# Side chains at a minibinder interface

The target is a chitin-binding type-2 domain-containing protein from Anopheles.

Target sequence: LGACASDEHRNSSETTGTMWKYTVLLVAFAVFLYNSQQTHGQIFGYEPNVDYPAYDKIPSGLTFRCADRQPGYYADIETRCQVWHWCLPTGYMFSFLCPNGTVFNQAYRVCDWWTNVNCPESEAMYSINDDLYRDVEGNLIVG

Starting binder sequence: MITEKDLHFKGPEGEDVTGFLPMVDAVLSKKKFEKAKKKFDKLKKKHPDKVLESMEQKVKDDDGDDLFVVAFYFKSNKLALELFKYIKSL

Here is the predicted structure of the unmutated complex.
Amino acid sequence: LGACASDEHRNSSETTGTMWKYTVLLVAFAVFLYNSQQTHGQIFGYEPNVDYPAYDKIPSGLTFRCADRQPGYYADIETRCQVWHWCLPTGYMFSFLCPNGTVFNQAYRVCDWWTNVNCPESEAMYSINDDLYRDVEGNLIVG
Amino acid sequence: MITEKDLHFKGPEGEDVTGFLPMVDAVLSKKKFEKAKKKFDKLKKKHPDKVLESMEQKVKDDDGDDLFVVAFYFKSNKLALELFKYIKSL
């Protein structure tokens, strides 16, 4: 109980001391507010790693490679699009996670709420990258 | 390396994209990364509901100096654009 009541201040130490009997009313109110915040922080009753991907790090063994692809931004299908890959004009690849609850929306090249994204269709949209890093004549701009 | 198109603010038909998590991605020297990160952290402190997180990877350039590949995530197109413009001014 003391753990719940004292955490309205994120940096506060939790205490269980002599304030216990006065915290009954405040704890009930704080528990309600805390649960409301947690409920609002959840994606409307959906489950992480069931309904949407919730990796805490980029998984090993992904097969996506930038070789023979245009420089640009690519949703990673194997991670249900929570990972996206940045293929630089230099040929280097860097990979990133979208924040939890979001996945990479290939059509707009941004992380988006998972309910807005049809991840399996992303590969068909990779050509959205064809206009990146190019001048008006279509030549690749490096640097 | 960052253009207005790379900010991901506009949809394919030019519509304003709202509700997305706009991001600013960059490859930065150590000095530029430190300045960009300070600006990002200041924005996050000022607008905690609209500035999310950053993800950075440190690599070495050919001279052995630190180079940072970073994504800065936001809930606000305005704040993302503010950081983007700041980084371009560096």
């Amino acid at each position: 109980l003391g753990a719940c009541a004292s955490d309205e201040h994120r940096n506060s130490s939790e205490t269980t001391g002599t304030m216990w009997k006065y915290t009954v009313l405040l704890v009930a109110f704080a528990v309600f507010l805390y649960n409301s915040q947690q409920t609002h922080g959840q994606i409307f009753g959906y489950e992480p790693n069931v309904d949407y991907p919730a990796y805490d790090k980029i998984p090993s063994g992904l097969t996506f490679r930038c070789a023979d692809r245009q420089p640009g931004y690519y949703a990673d299908i194997e991670t249900r699009c929570q990972v996206w890959h940045w293929c630089l004009p230099t040929g280097y690849m860097f990979s990133f996670l979208c924040p939890n609850g979001t996945v990479f929306n290939q059509a707009y090249r941004v992380c988006d709420w998972w309910t807005n994204v049809n991840c399996p269709e992303s590969e068909a949209m990779y050509s959205i990258n064809d206009d990146l890093y190019r001048d008006v004549e279509g030549n690749l701009i490096v640097g | 390396m960052i253009t207005e198109k790379d900010l991901h603010f506009k949809g394919p038909e030019g519509e304003d994209v709202t509700g997305f998590l706009p991001m600013v991605d960059a490859v930065l020297s150590k000095k530029k990364f430190e300045k960009a990160k300070k600006k990002f952290d200041k924005l996050k402190k000022k607008h905690p509901d609209k500035v999310l997180e950053s993800m950075e990877q440190k690599v070495k350039d050919d001279d052995g100096d630190d180079l940072f590949v970073v994504a800065f995530y936001f809930k606000s197109n305005k704040l993302a654009l503010e950081l983007f413009k700041y980084i371009k001014s560096l």

All structures and binding effects here are computed, and confirming them would take experiments.

## Round 1: M23->L

What is the predicted binding consequence of the binder mutation M23->L?

Decline, and a large one. In the starting design, M23 sits on strand 2 against target Y73 and W84. With leucine, the binder cannot be placed reliably. Both side chains are hydrophobic, so methionine's reach and flexibility probably matter. The start remains the working design.

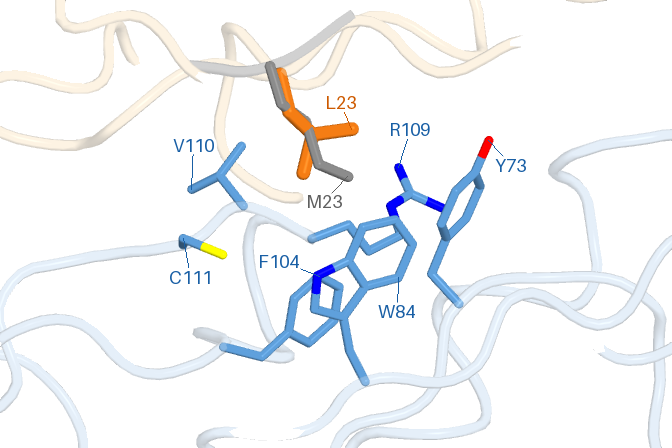
M23->L is shown near target Y73 and W84, with the old side chain gray, the new one orange and target residues blue. Throughout, dashed lines are the polar contacts of just the one model drawn; a bond that most other predictions lack is treated as absent in the text.

## Round 2: L21->Q

Should I expect L21->Q to boost binding?

No, expect a decline. Binder loop residue L21 touches target P99, T102 and C111. Glutamine keeps the backbone hydrogen bond with C111 but, in a shifted pose, packs only against T102. A polar amide may suit the surface at C111 poorly. L21 stays.

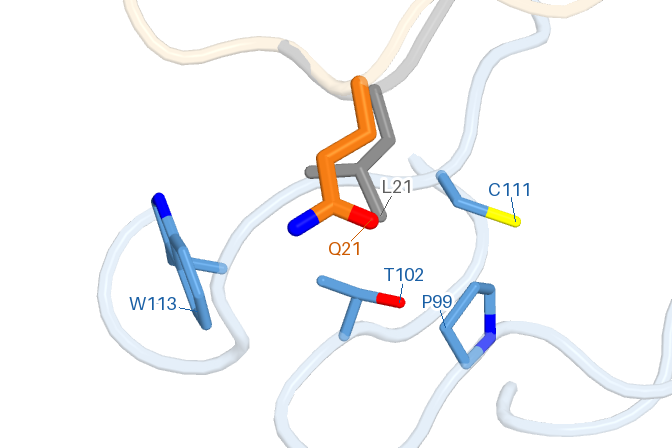
L21->Q is shown with target P99, T102 and C111.

## Round 3: A71->F

Is the A71->F variant likely to gain or lose affinity?

It is predicted to lose a great deal. A71, on binder strand 4, rests its methyl group against target F96. Phenylalanine leaves no dependable binding arrangement, which suggests there is too little room for a ring. Alanine is retained.

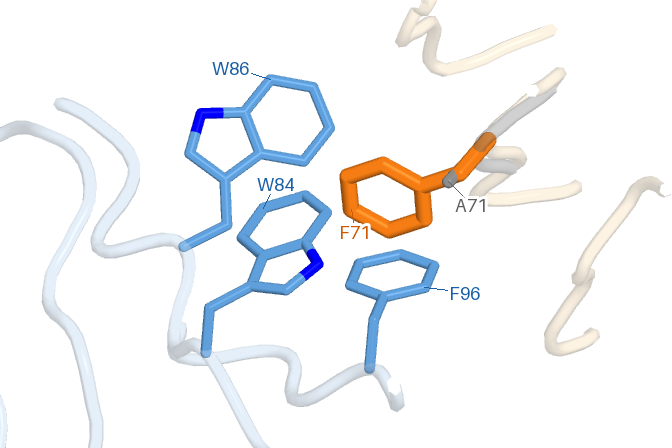
A71->F is laid onto the earlier pose beside target W84, W86 and F96.

## Round 4: V69->M

What does V69->M do to binding?

It sharply weakens predicted binding. V69, also on binder strand 4, nestles among target W86, F94 and F96. The methionine variant has no trustworthy pose and is dropped. Compact, branched valine plausibly fits between these rings better than a longer chain.

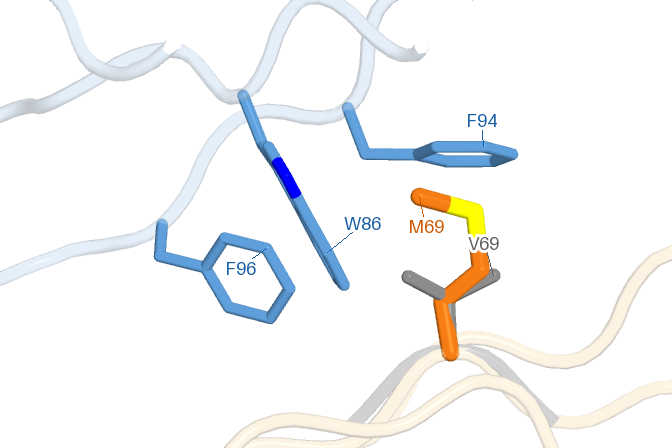
V69->M is laid onto the earlier pose among target W86, F94 and F96.

## Round 5: L21->I

Does L21->I weaken or strengthen the binder's grip?

It strengthens the modelled grip. The pose shifts, and isoleucine keeps both the packing against target T102 and C111 and the backbone hydrogen bond with C111. Like glutamine, it gives up target P99, so hydrophobic contact with C111 may be what separates these two variants. Its advantage over leucine could come from branching nearer the backbone, which may steady the loop. I21 enters the working design.

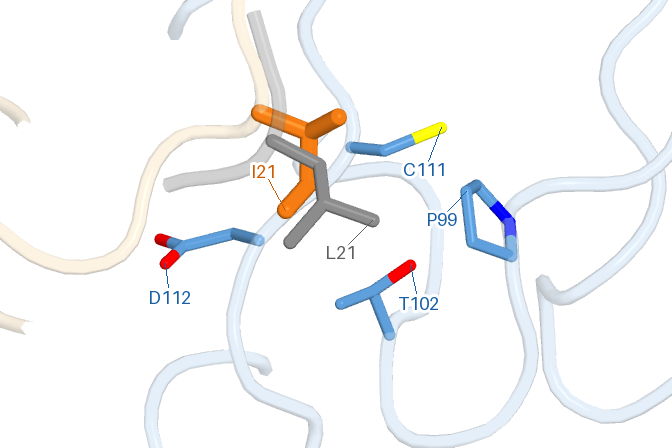
L21->I is shown near target P99, T102 and C111, with the old binder laid onto the new pose.

## Round 6: A71->E

How does A71->E change binding?

It severely erodes predicted binding. Swapping the methyl group beside target F96 for glutamate leaves the binder's placement uncertain. Burying a charge may be costly, but uncharged phenylalanine also fares badly here, making size the simplest shared explanation. A71 stays.

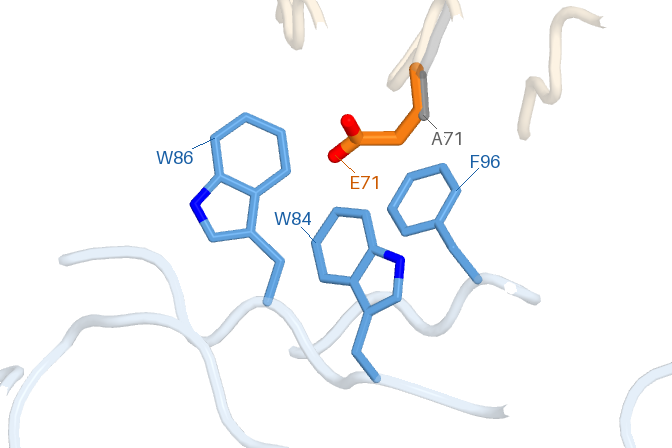
A71->E is laid onto the earlier pose beside target W84, W86 and F96.

## Round 7: G19->V

Which word describes the computed effect of G19->V on binding?

Decline, by a wide margin. Binder loop residue G19 makes a backbone-to-backbone hydrogen bond with target W113. No reliable complex emerges with valine, which may crowd the site or resist a backbone shape that glycine adopts easily. Glycine is kept.

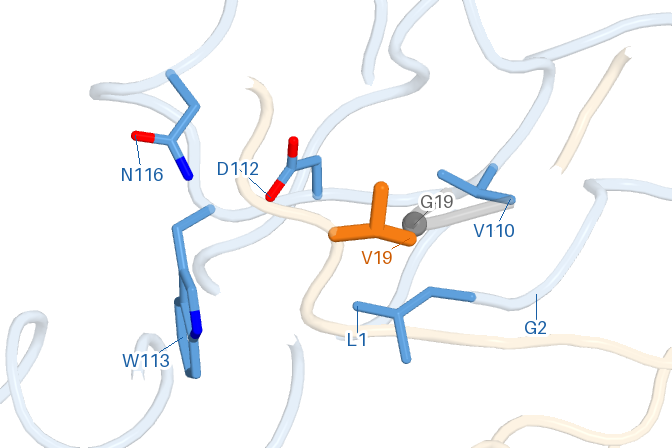
G19->V is shown with target V110, D112, W113 and N116.

## Round 8: Q57->H

Should I expect a binding boost from Q57->H?

Yes, a boost is predicted. Q57, on binder strand 3, touches target F94 and hydrogen-bonds to the backbone of S95. Histidine does the same and also reaches target F96, so its flat, polar ring seems well suited to this aromatic strand. As the pose shifts, binder V27 meets target L88, and binder M55 trades target L97 for I58. H57 joins I21 in the working design.

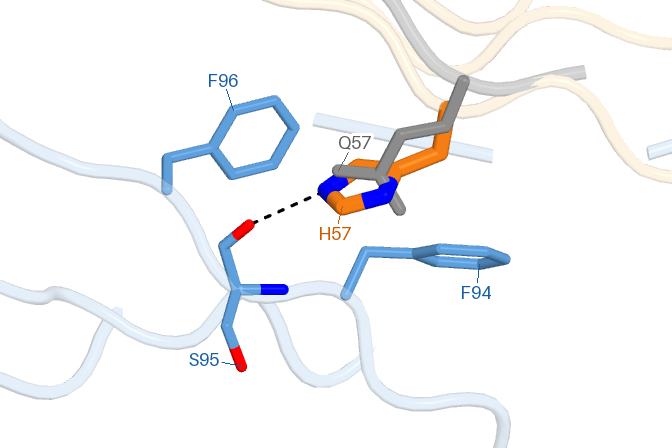
Q57->H is shown near target F94, S95 and F96, with the old binder laid onto the new pose.

## Round 9: F84->M

Would F84->M be expected to gain or lose affinity?

Likely neither; predicted affinity holds. The pose shifts, but neither side chain at this position on binder helix 2 has lasting contact with the target, which may explain the tolerance. The working design keeps F84.

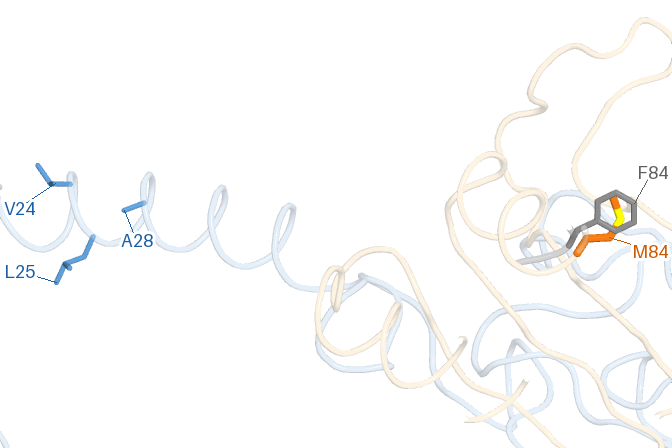
F84->M is shown with target V24, L25 and A28.

## Round 10: V17->P

What happens to binding with V17->P?

Nothing notable; computed binding holds steady. Neither valine nor proline in this binder loop engages the target consistently. In a shifted pose, binder I2 meets target L88, while binder D6 touches target W86 and hydrogen-bonds to Y133. These additions bring no clear benefit, and V17 stays.

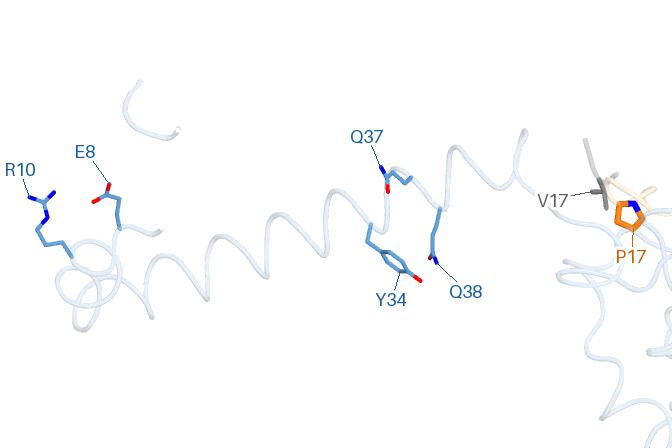
V17->P is shown with target E8, R10, Y34, Q37 and Q38.

## Round 11: L7->M

Could you tell me whether L7->M weakens or strengthens the grip?

It greatly weakens the predicted grip. The variant has no credible pose, yet L7, on binder strand 1, makes no persistent target contact, so contacts do not explain the loss. Leucine may support the binder's own fold, and it is retained.

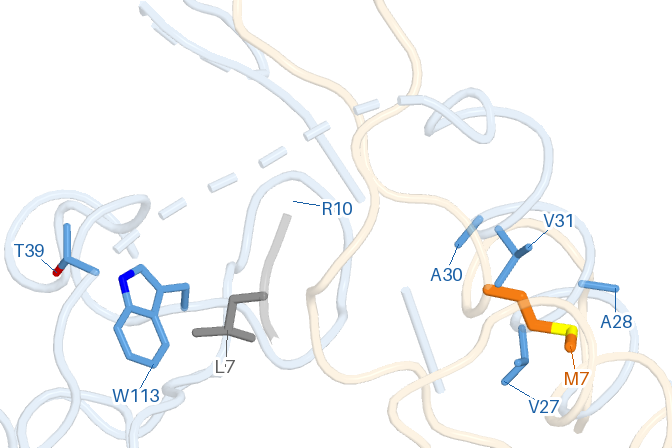
L7->M is laid onto the earlier pose with target V27, A28, V31 and W113.

## Round 12: D25->S

Briefly, how does D25->S change binding?

It leaves modelled binding as is. D25, on binder strand 2, hydrogen-bonds to target Y73 and lies against Y73 and W86. Serine loses only the Y73 packing, suggesting that the charge is dispensable. The shifted pose may also compensate: binder K5 meets target L132 and Y133, and binder D6 hydrogen-bonds to target Y73. The mutation is not carried forward.

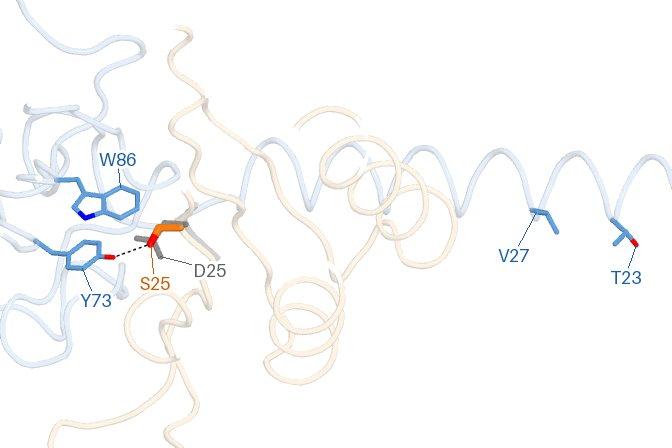
D25->S is shown with target Y73 and W86.

## Round 13: K10->Q

What is the predicted binding consequence of K10->Q?

Improvement. K10, on binder strand 1, has no regular partner on the target, whereas glutamine leans on target Y73 and hydrogen-bonds to it. The shorter, neutral amide probably suits that tyrosine better. The pose also shifts, bringing binder I2 against target Y92 and F94 and binder D6 against target W86, while binder V27 leaves target L88. Q10 is added to the working design.

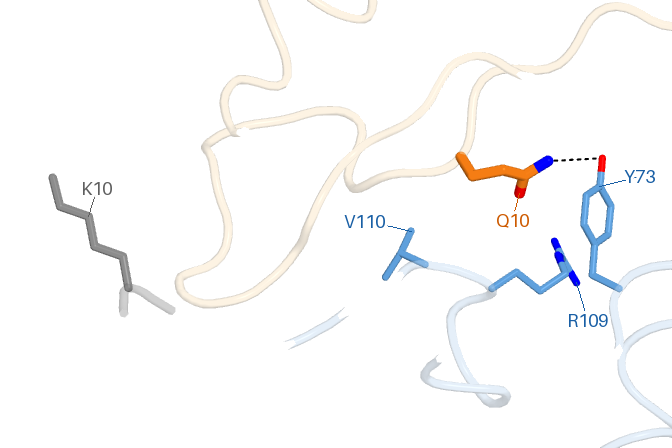
K10->Q is shown near target Y73, R109 and V110, with the old binder laid onto the new pose.

## Round 14: V70->K

Can I expect V70->K to boost binding?

No, expect a steep decline. V70, on binder strand 4, only grazes target W86 and F96, and lysine just brushes F96. Binder I2 and D6 lose the packing gained in round 13, although binder H8 gains packing and a hydrogen bond with target R109, and binder V27 regains target L88. The small local change hardly explains the drop; perhaps a charge disturbs the binder's hydrophobic interior. V70 stays.

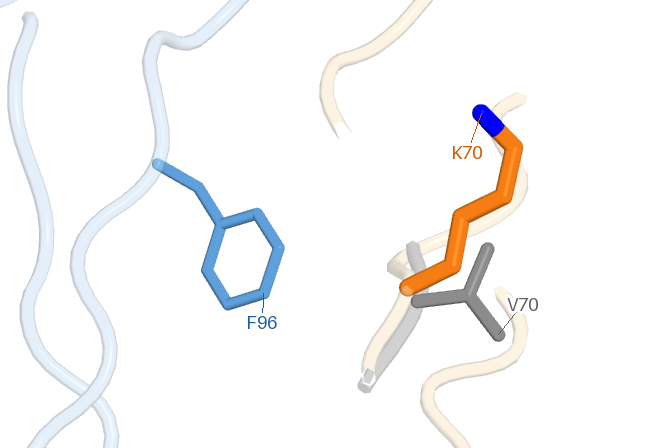
V70->K is shown with target F96.

## Round 15: F20->Y

Is affinity likely to rise or fall with F20->Y?

Probably neither; it is predicted to hold. Either ring in this binder loop lies against target Y108, V110 and D112. The added hydroxyl appears to be accommodated without finding a hydrogen-bond partner on the target. F20 is kept.

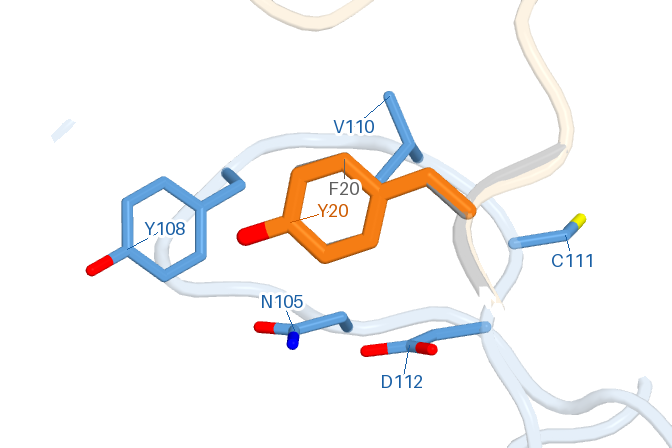
F20->Y is shown with target Y108, V110 and D112.

## Round 16: M55->Q

What does M55->Q do to binding?

Nothing notable is predicted. In the working design, M55 on strand 3 touches target I58, F96 and L97. Glutamine gives up I58 but adds a hydrogen bond to the L97 backbone. Elsewhere, binder V27 gains target L88 and binder E53 loses target P99. The gains and losses may cancel, and M55 stays.

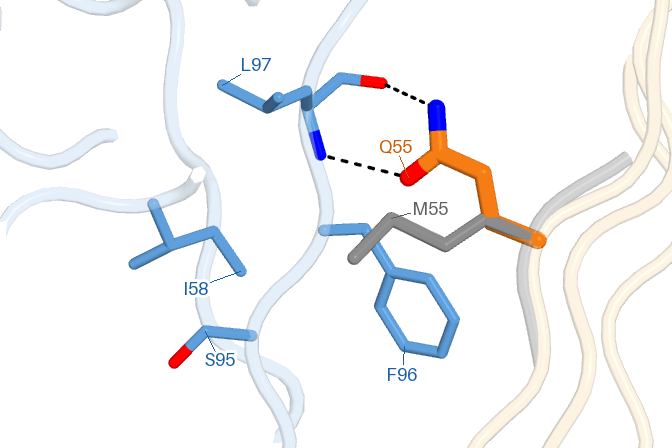
M55->Q is shown with target I58, F96 and L97.

## Round 17: V59->L

Would V59->L weaken or strengthen the binder's grip?

Neither; the computed grip is essentially unchanged. Valine and leucine on binder strand 3 both rest against target F94, so this spot seems to accept a little more hydrocarbon without rewarding it. V59 is retained.

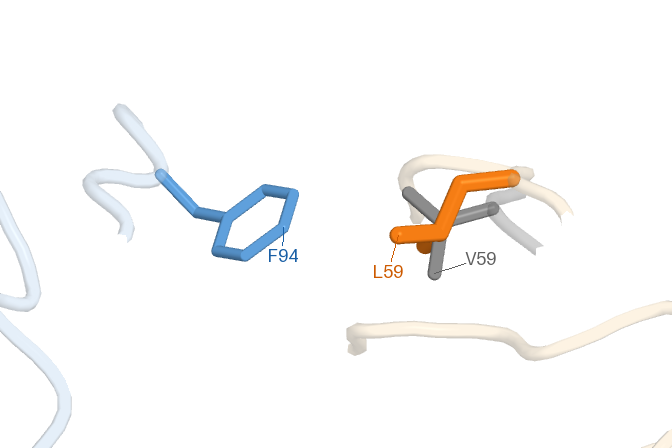
V59->L is shown with target F94.

## The resulting design

The best design overall carries K10->Q + L21->I + Q57->H and is predicted to bind far better than the start, with a confidently modelled interface.

Final binder sequence: MITEKDLHFQGPEGEDVTGFIPMVDAVLSKKKFEKAKKKFDKLKKKHPDKVLESMEHKVKDDDGDDLFVVAFYFKSNKLALELFKYIKSL

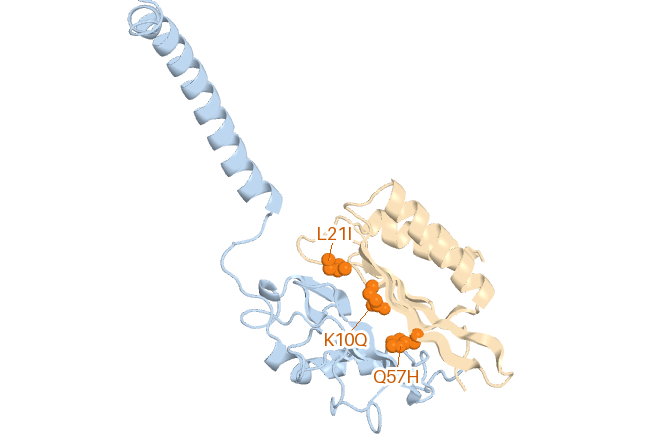
The whole final complex is shown with the target pale blue, the binder pale orange and the side chains of K10->Q + L21->I + Q57->H as orange spheres.

## What this target wants from a binder

The predictions favor closely fitted side chains over the target's aromatic strands. That means flexible methionine at binder position 23 against target Y73 and W84, compact valine at 69 among target W86, F94 and F96, and tiny alanine at 71 against target F96.

They also favor polar groups that pack as well as hydrogen-bond: binder Q10 at target Y73, and binder H57 along target F94 to F96. Binder Y73 plays a similar role around target W84 and L97, though it is never varied. In the binder loop that pairs with the backbone of target W113 and C111, the preferred residues are glycine at 19 and isoleucine at 21.

There is latitude at binder positions 20 (F or Y), 25 (D or S), 55 (M or Q) and 59 (V or L). The predictions argue against larger residues at binder positions 19, 69 and 71, leucine at 23 and glutamine at 21. They also disfavor L7->M and V70->K, a reminder that binder residues with little target contact can still matter greatly.